Target, a Roadblock/LAMTOR2 domain-containing protein from Calidithermus (possibly a single domain of it): MLKPGLEPLLSPFLDKPEVETAMVIGPGGAMLGQVGQMPPDPEVFTVYCRTLFSIAGVLGERTGYSTLDGLILEYRGHQLIFNRINTDHSLVLVVRGSGQLGVLRYLVQRQLPQIVEHLA

Starting design, a 90-residue minibinder: MKEKIKKLMRLVRKYIKENPNAGPVGPLIEGVVEKHLVIPVVEKGEKVSKSSIEFMKRFIRVFKRLYKDNPKIQEILKFFKEIVDEAEAQ

The target site ran along a helical stretch from Glu43 to Arg62, with Pro27 to Ala30, Asp41 and Asp88 alongside. The binder faced it with its second and third helices. All structures and outcomes here were computed, and none was measured.

Trial 1 combined p.Leu28Arg and p.Phe55Tyr. Binder Leu28 had only grazed target Tyr48, Thr51 and Ile55, while Phe55 lay against target Gly28, Val47, Arg50 and Thr51. The variant ranked worse than the starting design. It could not be placed reliably on the target, perhaps because both substitutions brought polar groups to largely nonpolar surfaces.

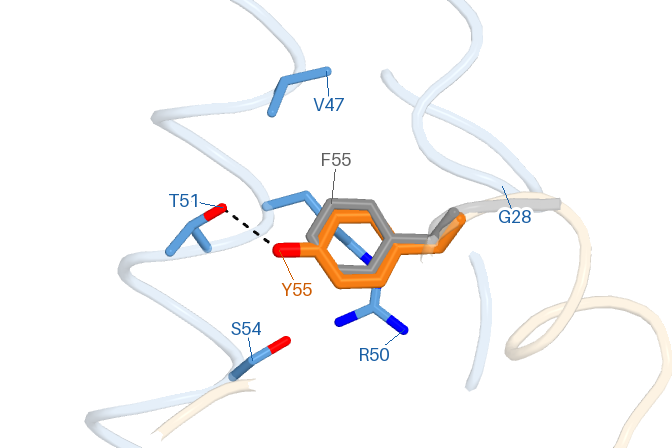
The site of p.Phe55Tyr near target Val47, Arg50 and Thr51, with the old side chain gray, the new one orange and target residues blue. In every panel, a dashed line is a polar contact in that particular model; only those that persist from model to model count as bonds in the text.

Trial 2 made p.Lys44Arg, where the binder lysine barely reached target Glu61. Predicted binding was essentially unchanged. Arginine formed a salt bridge with Glu61, but binder Ser51 lost contact with target Pro27, possibly offsetting the gain. The starting design remained the current lead.

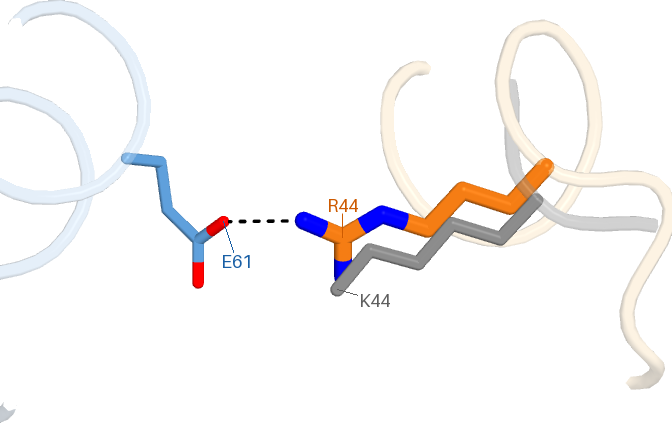
Binder p.Lys44Arg beside target Glu61.

In trial 3, p.Arg58Ile and p.Arg65Met replaced arginines on the third helix. Arg58 had hydrogen-bonded to the backbone of target Gly28 and touched Ala30, and Arg65 had paired with target Asp41. The result was a far poorer predicted binder. No dependable pose emerged, plausibly because neither hydrophobic replacement could supply those polar bonds.

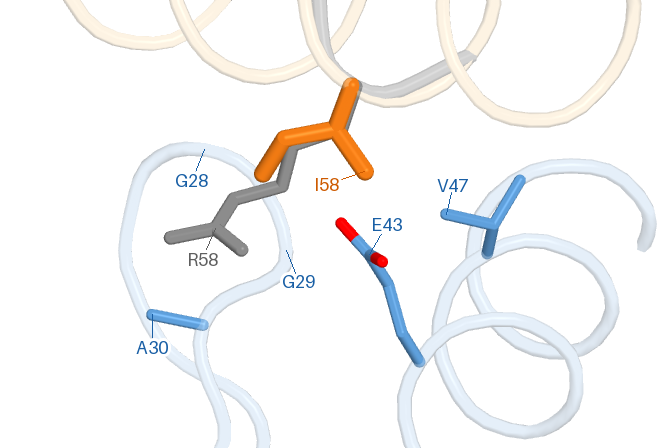
Binder p.Arg58Ile, overlaid on the earlier pose, near target Gly28, Ala30 and Glu43.

Trial 4 introduced p.Phe55Trp and p.Val62Leu. Both old residues rested on target Val47, with Phe55 also covering Gly28, Arg50 and Thr51, and Val62 meeting Glu43 and Val44. The pair was computed to be strongly unfavorable. Its position on the target was uncertain, and either larger side chain may have crowded the interface.

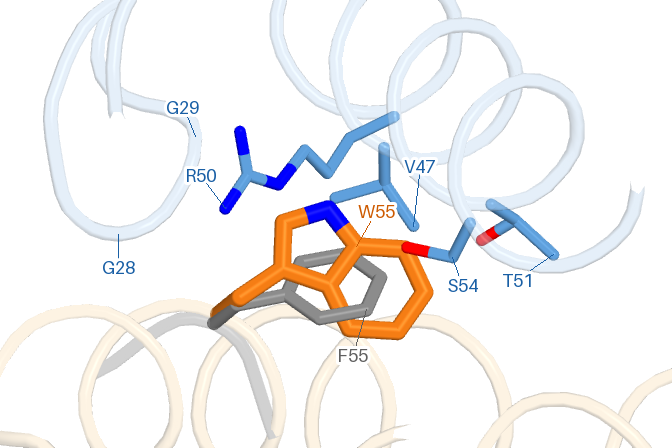
Binder p.Phe55Trp, overlaid on the earlier pose, near target Val47, Arg50 and Thr51.

Trial 5 tested p.Lys35Tyr on the second helix, where lysine lay along target Ser54 and Val58 and formed a salt bridge with Glu61. This was predicted to improve binding, and the variant became the current lead. Tyrosine gave up the salt bridge, kept the other contacts and added target Gly57. Glycine leaves an open patch on a helix, which a flat ring probably covered well.

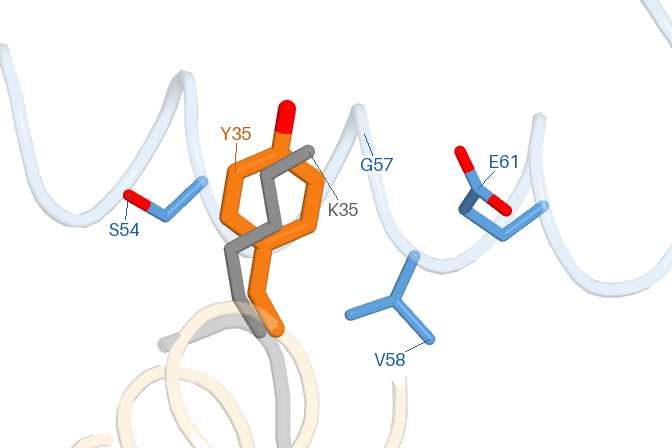
Binder p.Lys35Tyr with target Ser54, Gly57, Val58 and Glu61.

Trial 6 paired p.Glu34Ser with p.Ile39Asp. Binder Glu34 had touched target Val58 and formed a salt bridge with Arg62, while Ile39 sat against target Val58, Glu61 and Arg62. The variant ranked far worse. It had no reliable pose. Serine could not keep the salt bridge, and aspartate put a negative charge near target Glu61, so either could have been responsible.

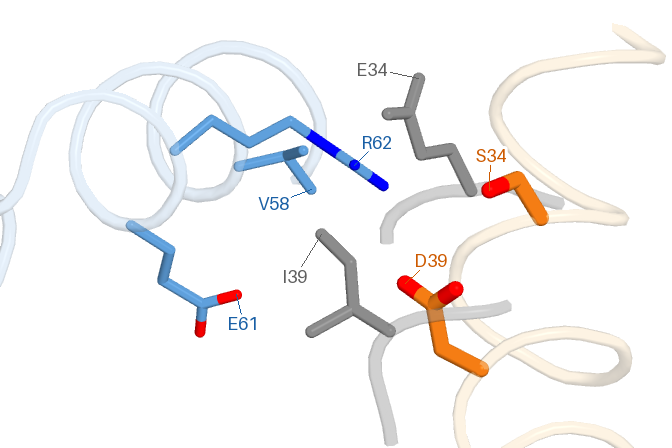
Binder p.Ile39Asp and p.Glu34Ser near target Val58, Glu61 and Arg62.

In trial 7, p.Glu43Gln altered the binder's other salt-bridge partner for target Arg62. The design was expected to be a much weaker binder. Glutamine held no lasting target contact, binder Ile39 left Arg62, and binder Ser51 lost a hydrogen bond that the current lead made to target Arg50. Since glutamine nearly matches glutamate in shape, the charge was probably what mattered.

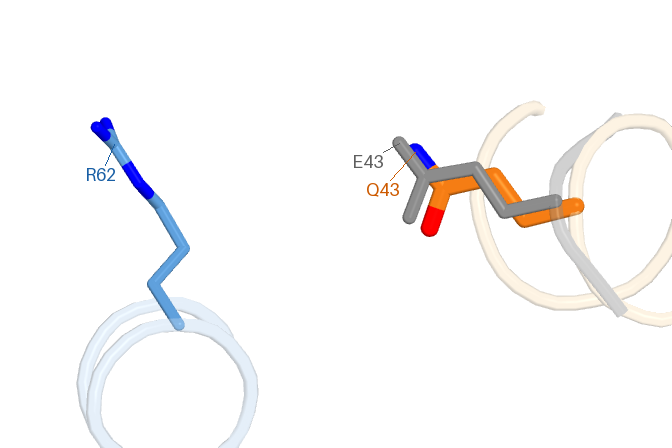
Binder p.Glu43Gln beside target Arg62.

Trial 8 took p.Phe55Tyr alone, at the ring facing target Gly28, Val47, Arg50 and Thr51. It was predicted to impair binding. Tyrosine gained a hydrogen bond to Thr51 but lost Val47, and the bond from binder Ser51 to target Arg50 disappeared. Accommodating the hydroxyl seemed to cost more in packing than it returned.

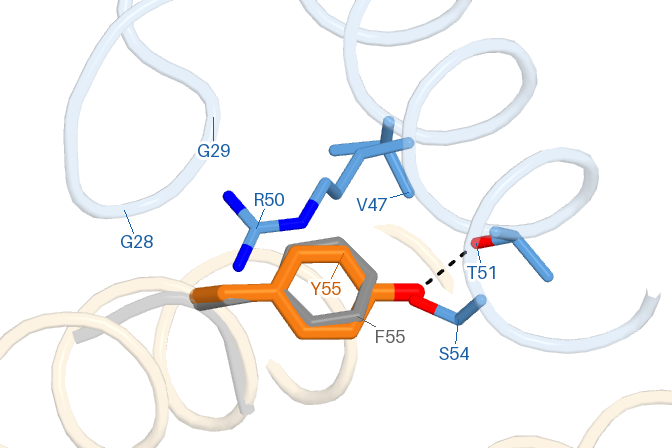
Binder p.Phe55Tyr with target Gly28, Val47, Arg50 and Thr51.

Trial 9 applied p.Glu34Asp and p.Glu43Pro to the binder glutamates paired with target Arg62, of which Glu34 also touched Val58. This gave a poorer predicted binder. Asp34 preserved the old contacts, whereas Pro43 made no stable one, and binder Ser51 again lost target Arg50. The missing charge at 43 was a likely cause, though the contacts did not explain why the penalty was smaller than with glutamine.

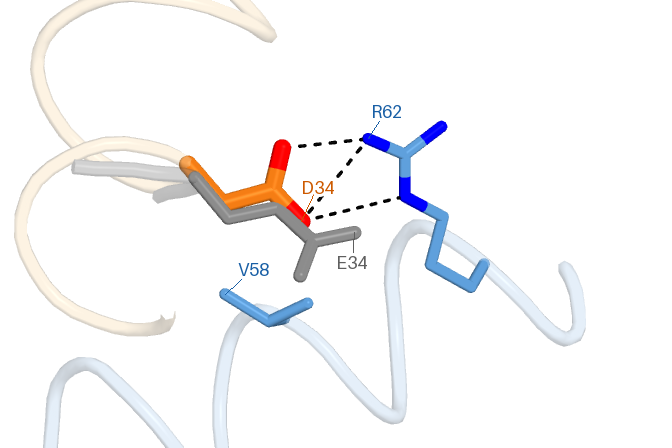
Binder p.Glu34Asp with target Val58 and Arg62.

Trial 10 brought together p.Leu28Tyr and p.His36Tyr. Binder Leu28 only skimmed target Tyr48, Thr51 and Ile55, and His36 hydrogen-bonded to target Ser54. The pair was computed to be favorable and was carried forward in the current lead. Tyr28 settled against target Tyr48, Thr51, Leu52 and Ile55, while Tyr36 kept the bond to Ser54 and also leaned on it. Elsewhere, binder Arg58 gained target Glu43 and left Ala30, Phe55 left target Thr51, and Ser51 lost its bond to target Arg50. Fuller coverage of the target helix probably helped, but neither tyrosine could be credited alone.

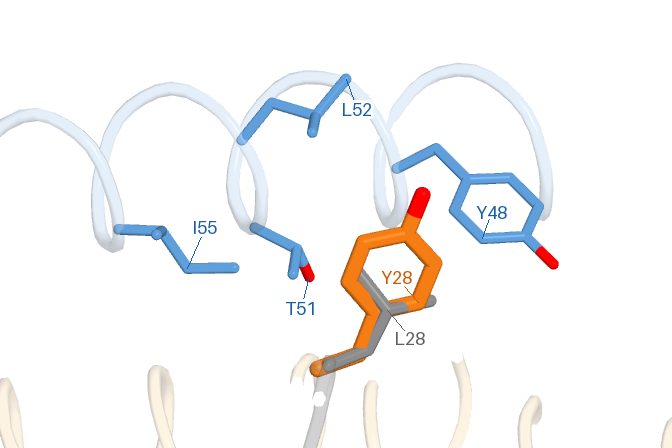
Binder p.Leu28Tyr with target Tyr48, Thr51, Leu52 and Ile55.

Trial 11 made p.Arg61Leu and p.Leu66Lys. Binder Arg61 had formed a salt bridge with target Glu43, and Leu66 had rested on target Tyr48. The changes were predicted to impair binding severely. Lys66 still reached Tyr48, but Leu61 had no steady partner, and binder Arg58 lost target Gly29 and its own salt bridge to Glu43. Leaving that carboxylate unpaired was a plausible cause, as was placing a charge beside the ring.

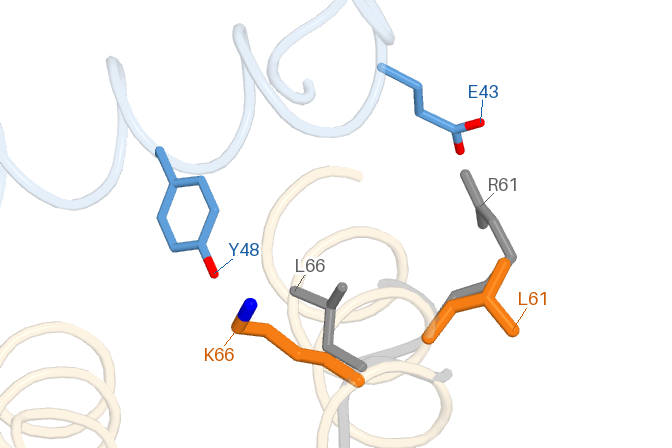
Binder p.Leu66Lys and p.Arg61Leu with target Tyr48 and Glu43.

Trial 12 used p.Phe59Trp and p.Phe63Tyr, at binder rings touching target Val47 and Tyr48 respectively. The variant ranked worse. Both contacts survived, Trp59 added a hydrogen bond to target Thr51, Tyr63 reached Val47, and binder Phe55 picked up target Gly29. These gains left the decline unexplained.

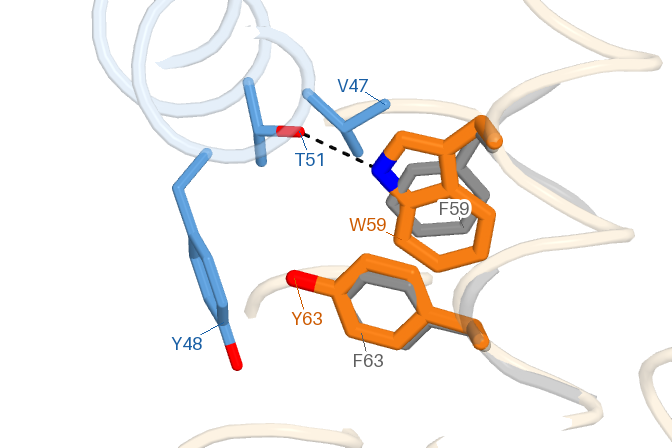
Binder p.Phe59Trp and p.Phe63Tyr with target Val47, Tyr48 and Thr51.

In trial 13, p.Tyr28Arg accompanied p.Arg58Pro. Binder Tyr28 covered target Tyr48, Thr51, Leu52 and Ile55, while Arg58 bonded to the target Gly28 backbone, paired with Glu43 and touched Gly29 and Val47. A far weaker binder was expected from this pair. No convincing pose was found. Arginine probably suited the hydrophobic patch poorly, and proline may have distorted the third helix besides removing polar bonds.

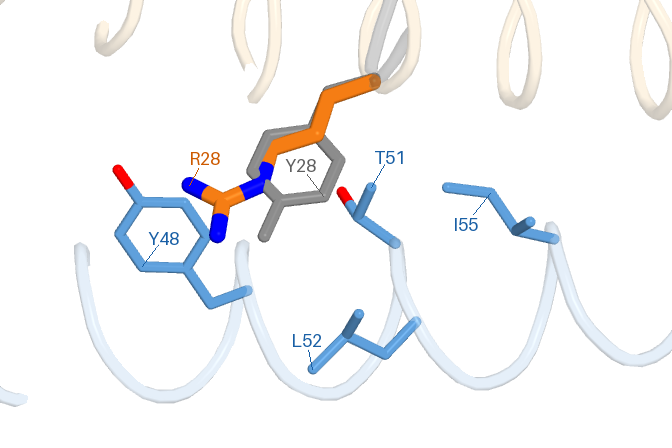
Binder p.Tyr28Arg, overlaid on the earlier pose, near target Tyr48, Thr51, Leu52 and Ile55.

Trial 14 tried p.Lys44Leu at a binder lysine that by then formed a salt bridge with target Glu61. It was computed to be highly unfavorable. Leucine made no persistent target contact, suggesting that the charge pair had become important.

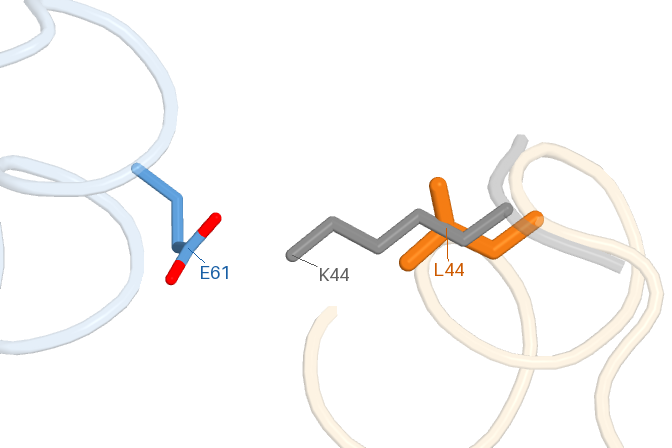
Binder p.Lys44Leu beside target Glu61.

Trial 15 combined p.Lys44Arg, at that same salt bridge, with p.Val48Pro, at a binder loop residue with no regular target contact. This made a better predicted binder, which became the current lead. Arg44 kept the bridge to target Glu61, Pro48 stayed clear of the target, and binder Leu66 gained target Val44. Proline may have stiffened the loop. Arginine alone had been neutral, but on an earlier design, so the credit remained uncertain.

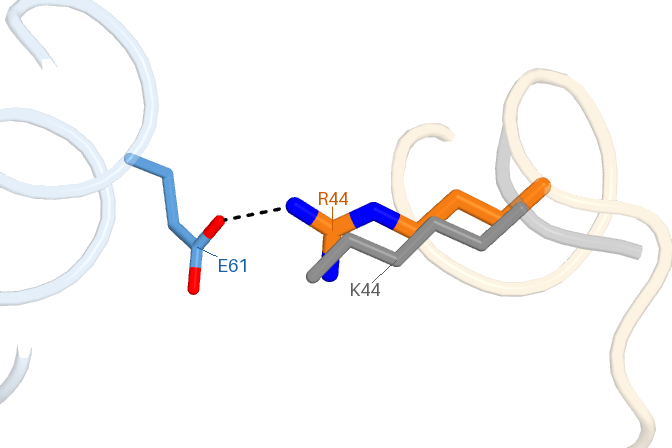
Binder p.Lys44Arg with target Glu61.

Trial 16 examined p.Leu66Phe, where the binder leucine lay against target Val44 and Tyr48. It ranked much worse. Phenylalanine retained both, but binder Tyr28 lost target Leu52 and binder Val62 lost target Val44. The bulkier ring may have pushed neighboring parts of the interface apart.

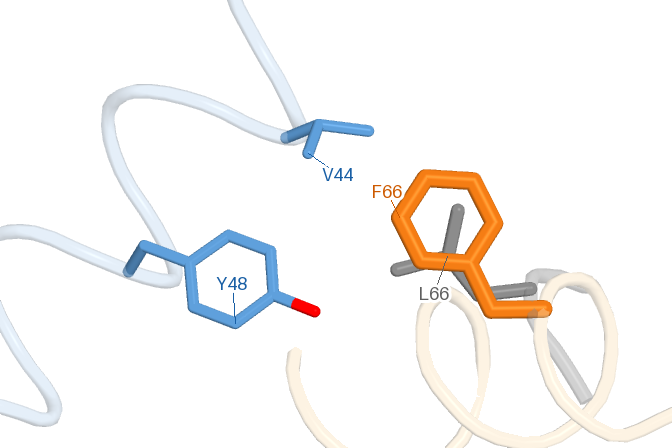
Binder p.Leu66Phe with target Val44 and Tyr48.

Trial 17 made p.Arg44Met at the binder's salt bridge to target Glu61. Predicted binding was greatly impaired. Methionine found no stable partner, and binder Leu66 slipped off target Val44. Together with the leucine result, this implied that the position needed positive charge and that length alone was insufficient.

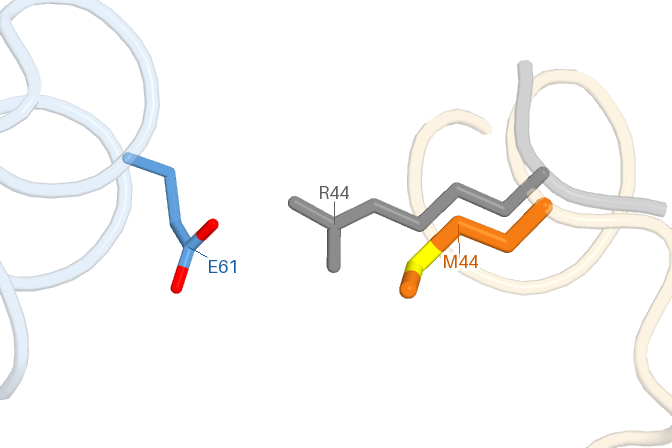
Binder p.Arg44Met beside target Glu61.

Trial 18 joined p.Tyr28Trp and p.Arg58Leu. Binder Tyr28 lay on the target patch from Tyr48 to Ile55, and Arg58 made polar bonds to target Gly28 and Glu43. The variant was expected to be a weaker binder. Trp28 kept target Tyr48, Thr51 and Leu52 but lost Ile55. Leu58 still touched target Gly29, Glu43 and Val47 but made neither polar bond. Either loss could have accounted for the result.

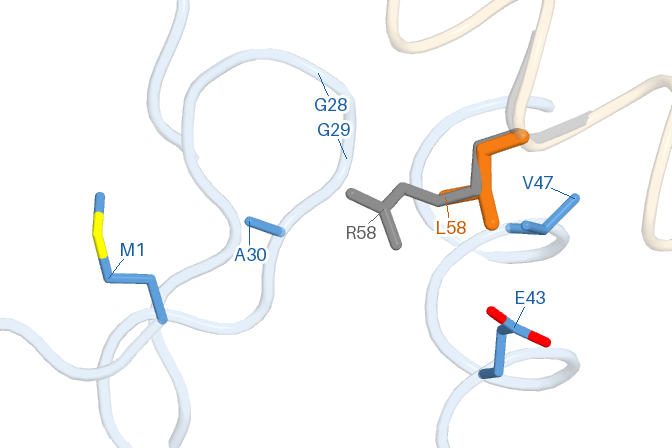
Binder p.Arg58Leu with target Gly28, Gly29, Glu43 and Val47.

The best design overall came from trial 15 and carried p.Leu28Tyr, p.Lys35Tyr, p.His36Tyr, p.Lys44Arg and p.Val48Pro. It ranked far better than the start, and its interface was modelled with confidence.

Final sequence: MKEKIKKLMRLVRKYIKENPNAGPVGPYIEGVVEYYLVIPVVERGEKPSKSSIEFMKRFIRVFKRLYKDNPKIQEILKFFKEIVDEAEAQ

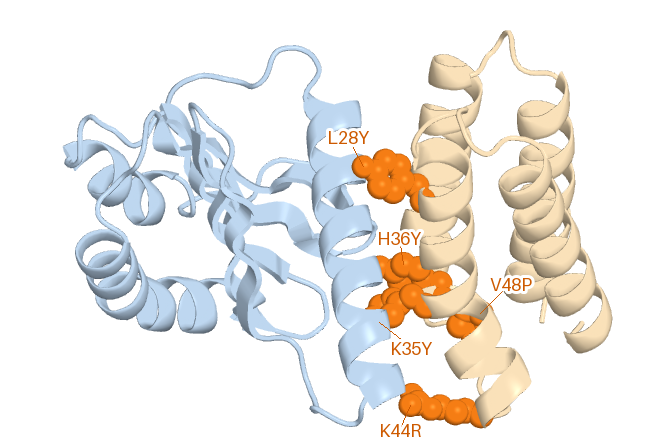
The final complex, with the target pale blue, the binder pale orange and the substituted side chains as orange spheres.

The predictions favored aromatic coverage of the target helix, flanked by complementary charges. Binder Tyr35 suited the patch around target Gly57, and Tyr28 and Tyr36, tested together, suited the surfaces at target Tyr48 to Ile55 and at Ser54. Around target Val44, Val47 and Tyr48, the preferred binder residues remained Phe55, Phe59, Val62, Phe63 and Leu66.

Among the charges, the clearest predicted needs were an acid at binder 43 for target Arg62 and lysine or arginine at binder 44 for target Glu61. With evidence only from paired substitutions, the predictions also favored keeping binder Glu34 and Ile39 by target Arg62, Arg58 and Arg61 by target Glu43, and Arg65 by target Asp41. They argued against neutralizing these charges, and against adding bulk or polar groups to the third helix's hydrophobic face, even where that created a new hydrogen bond.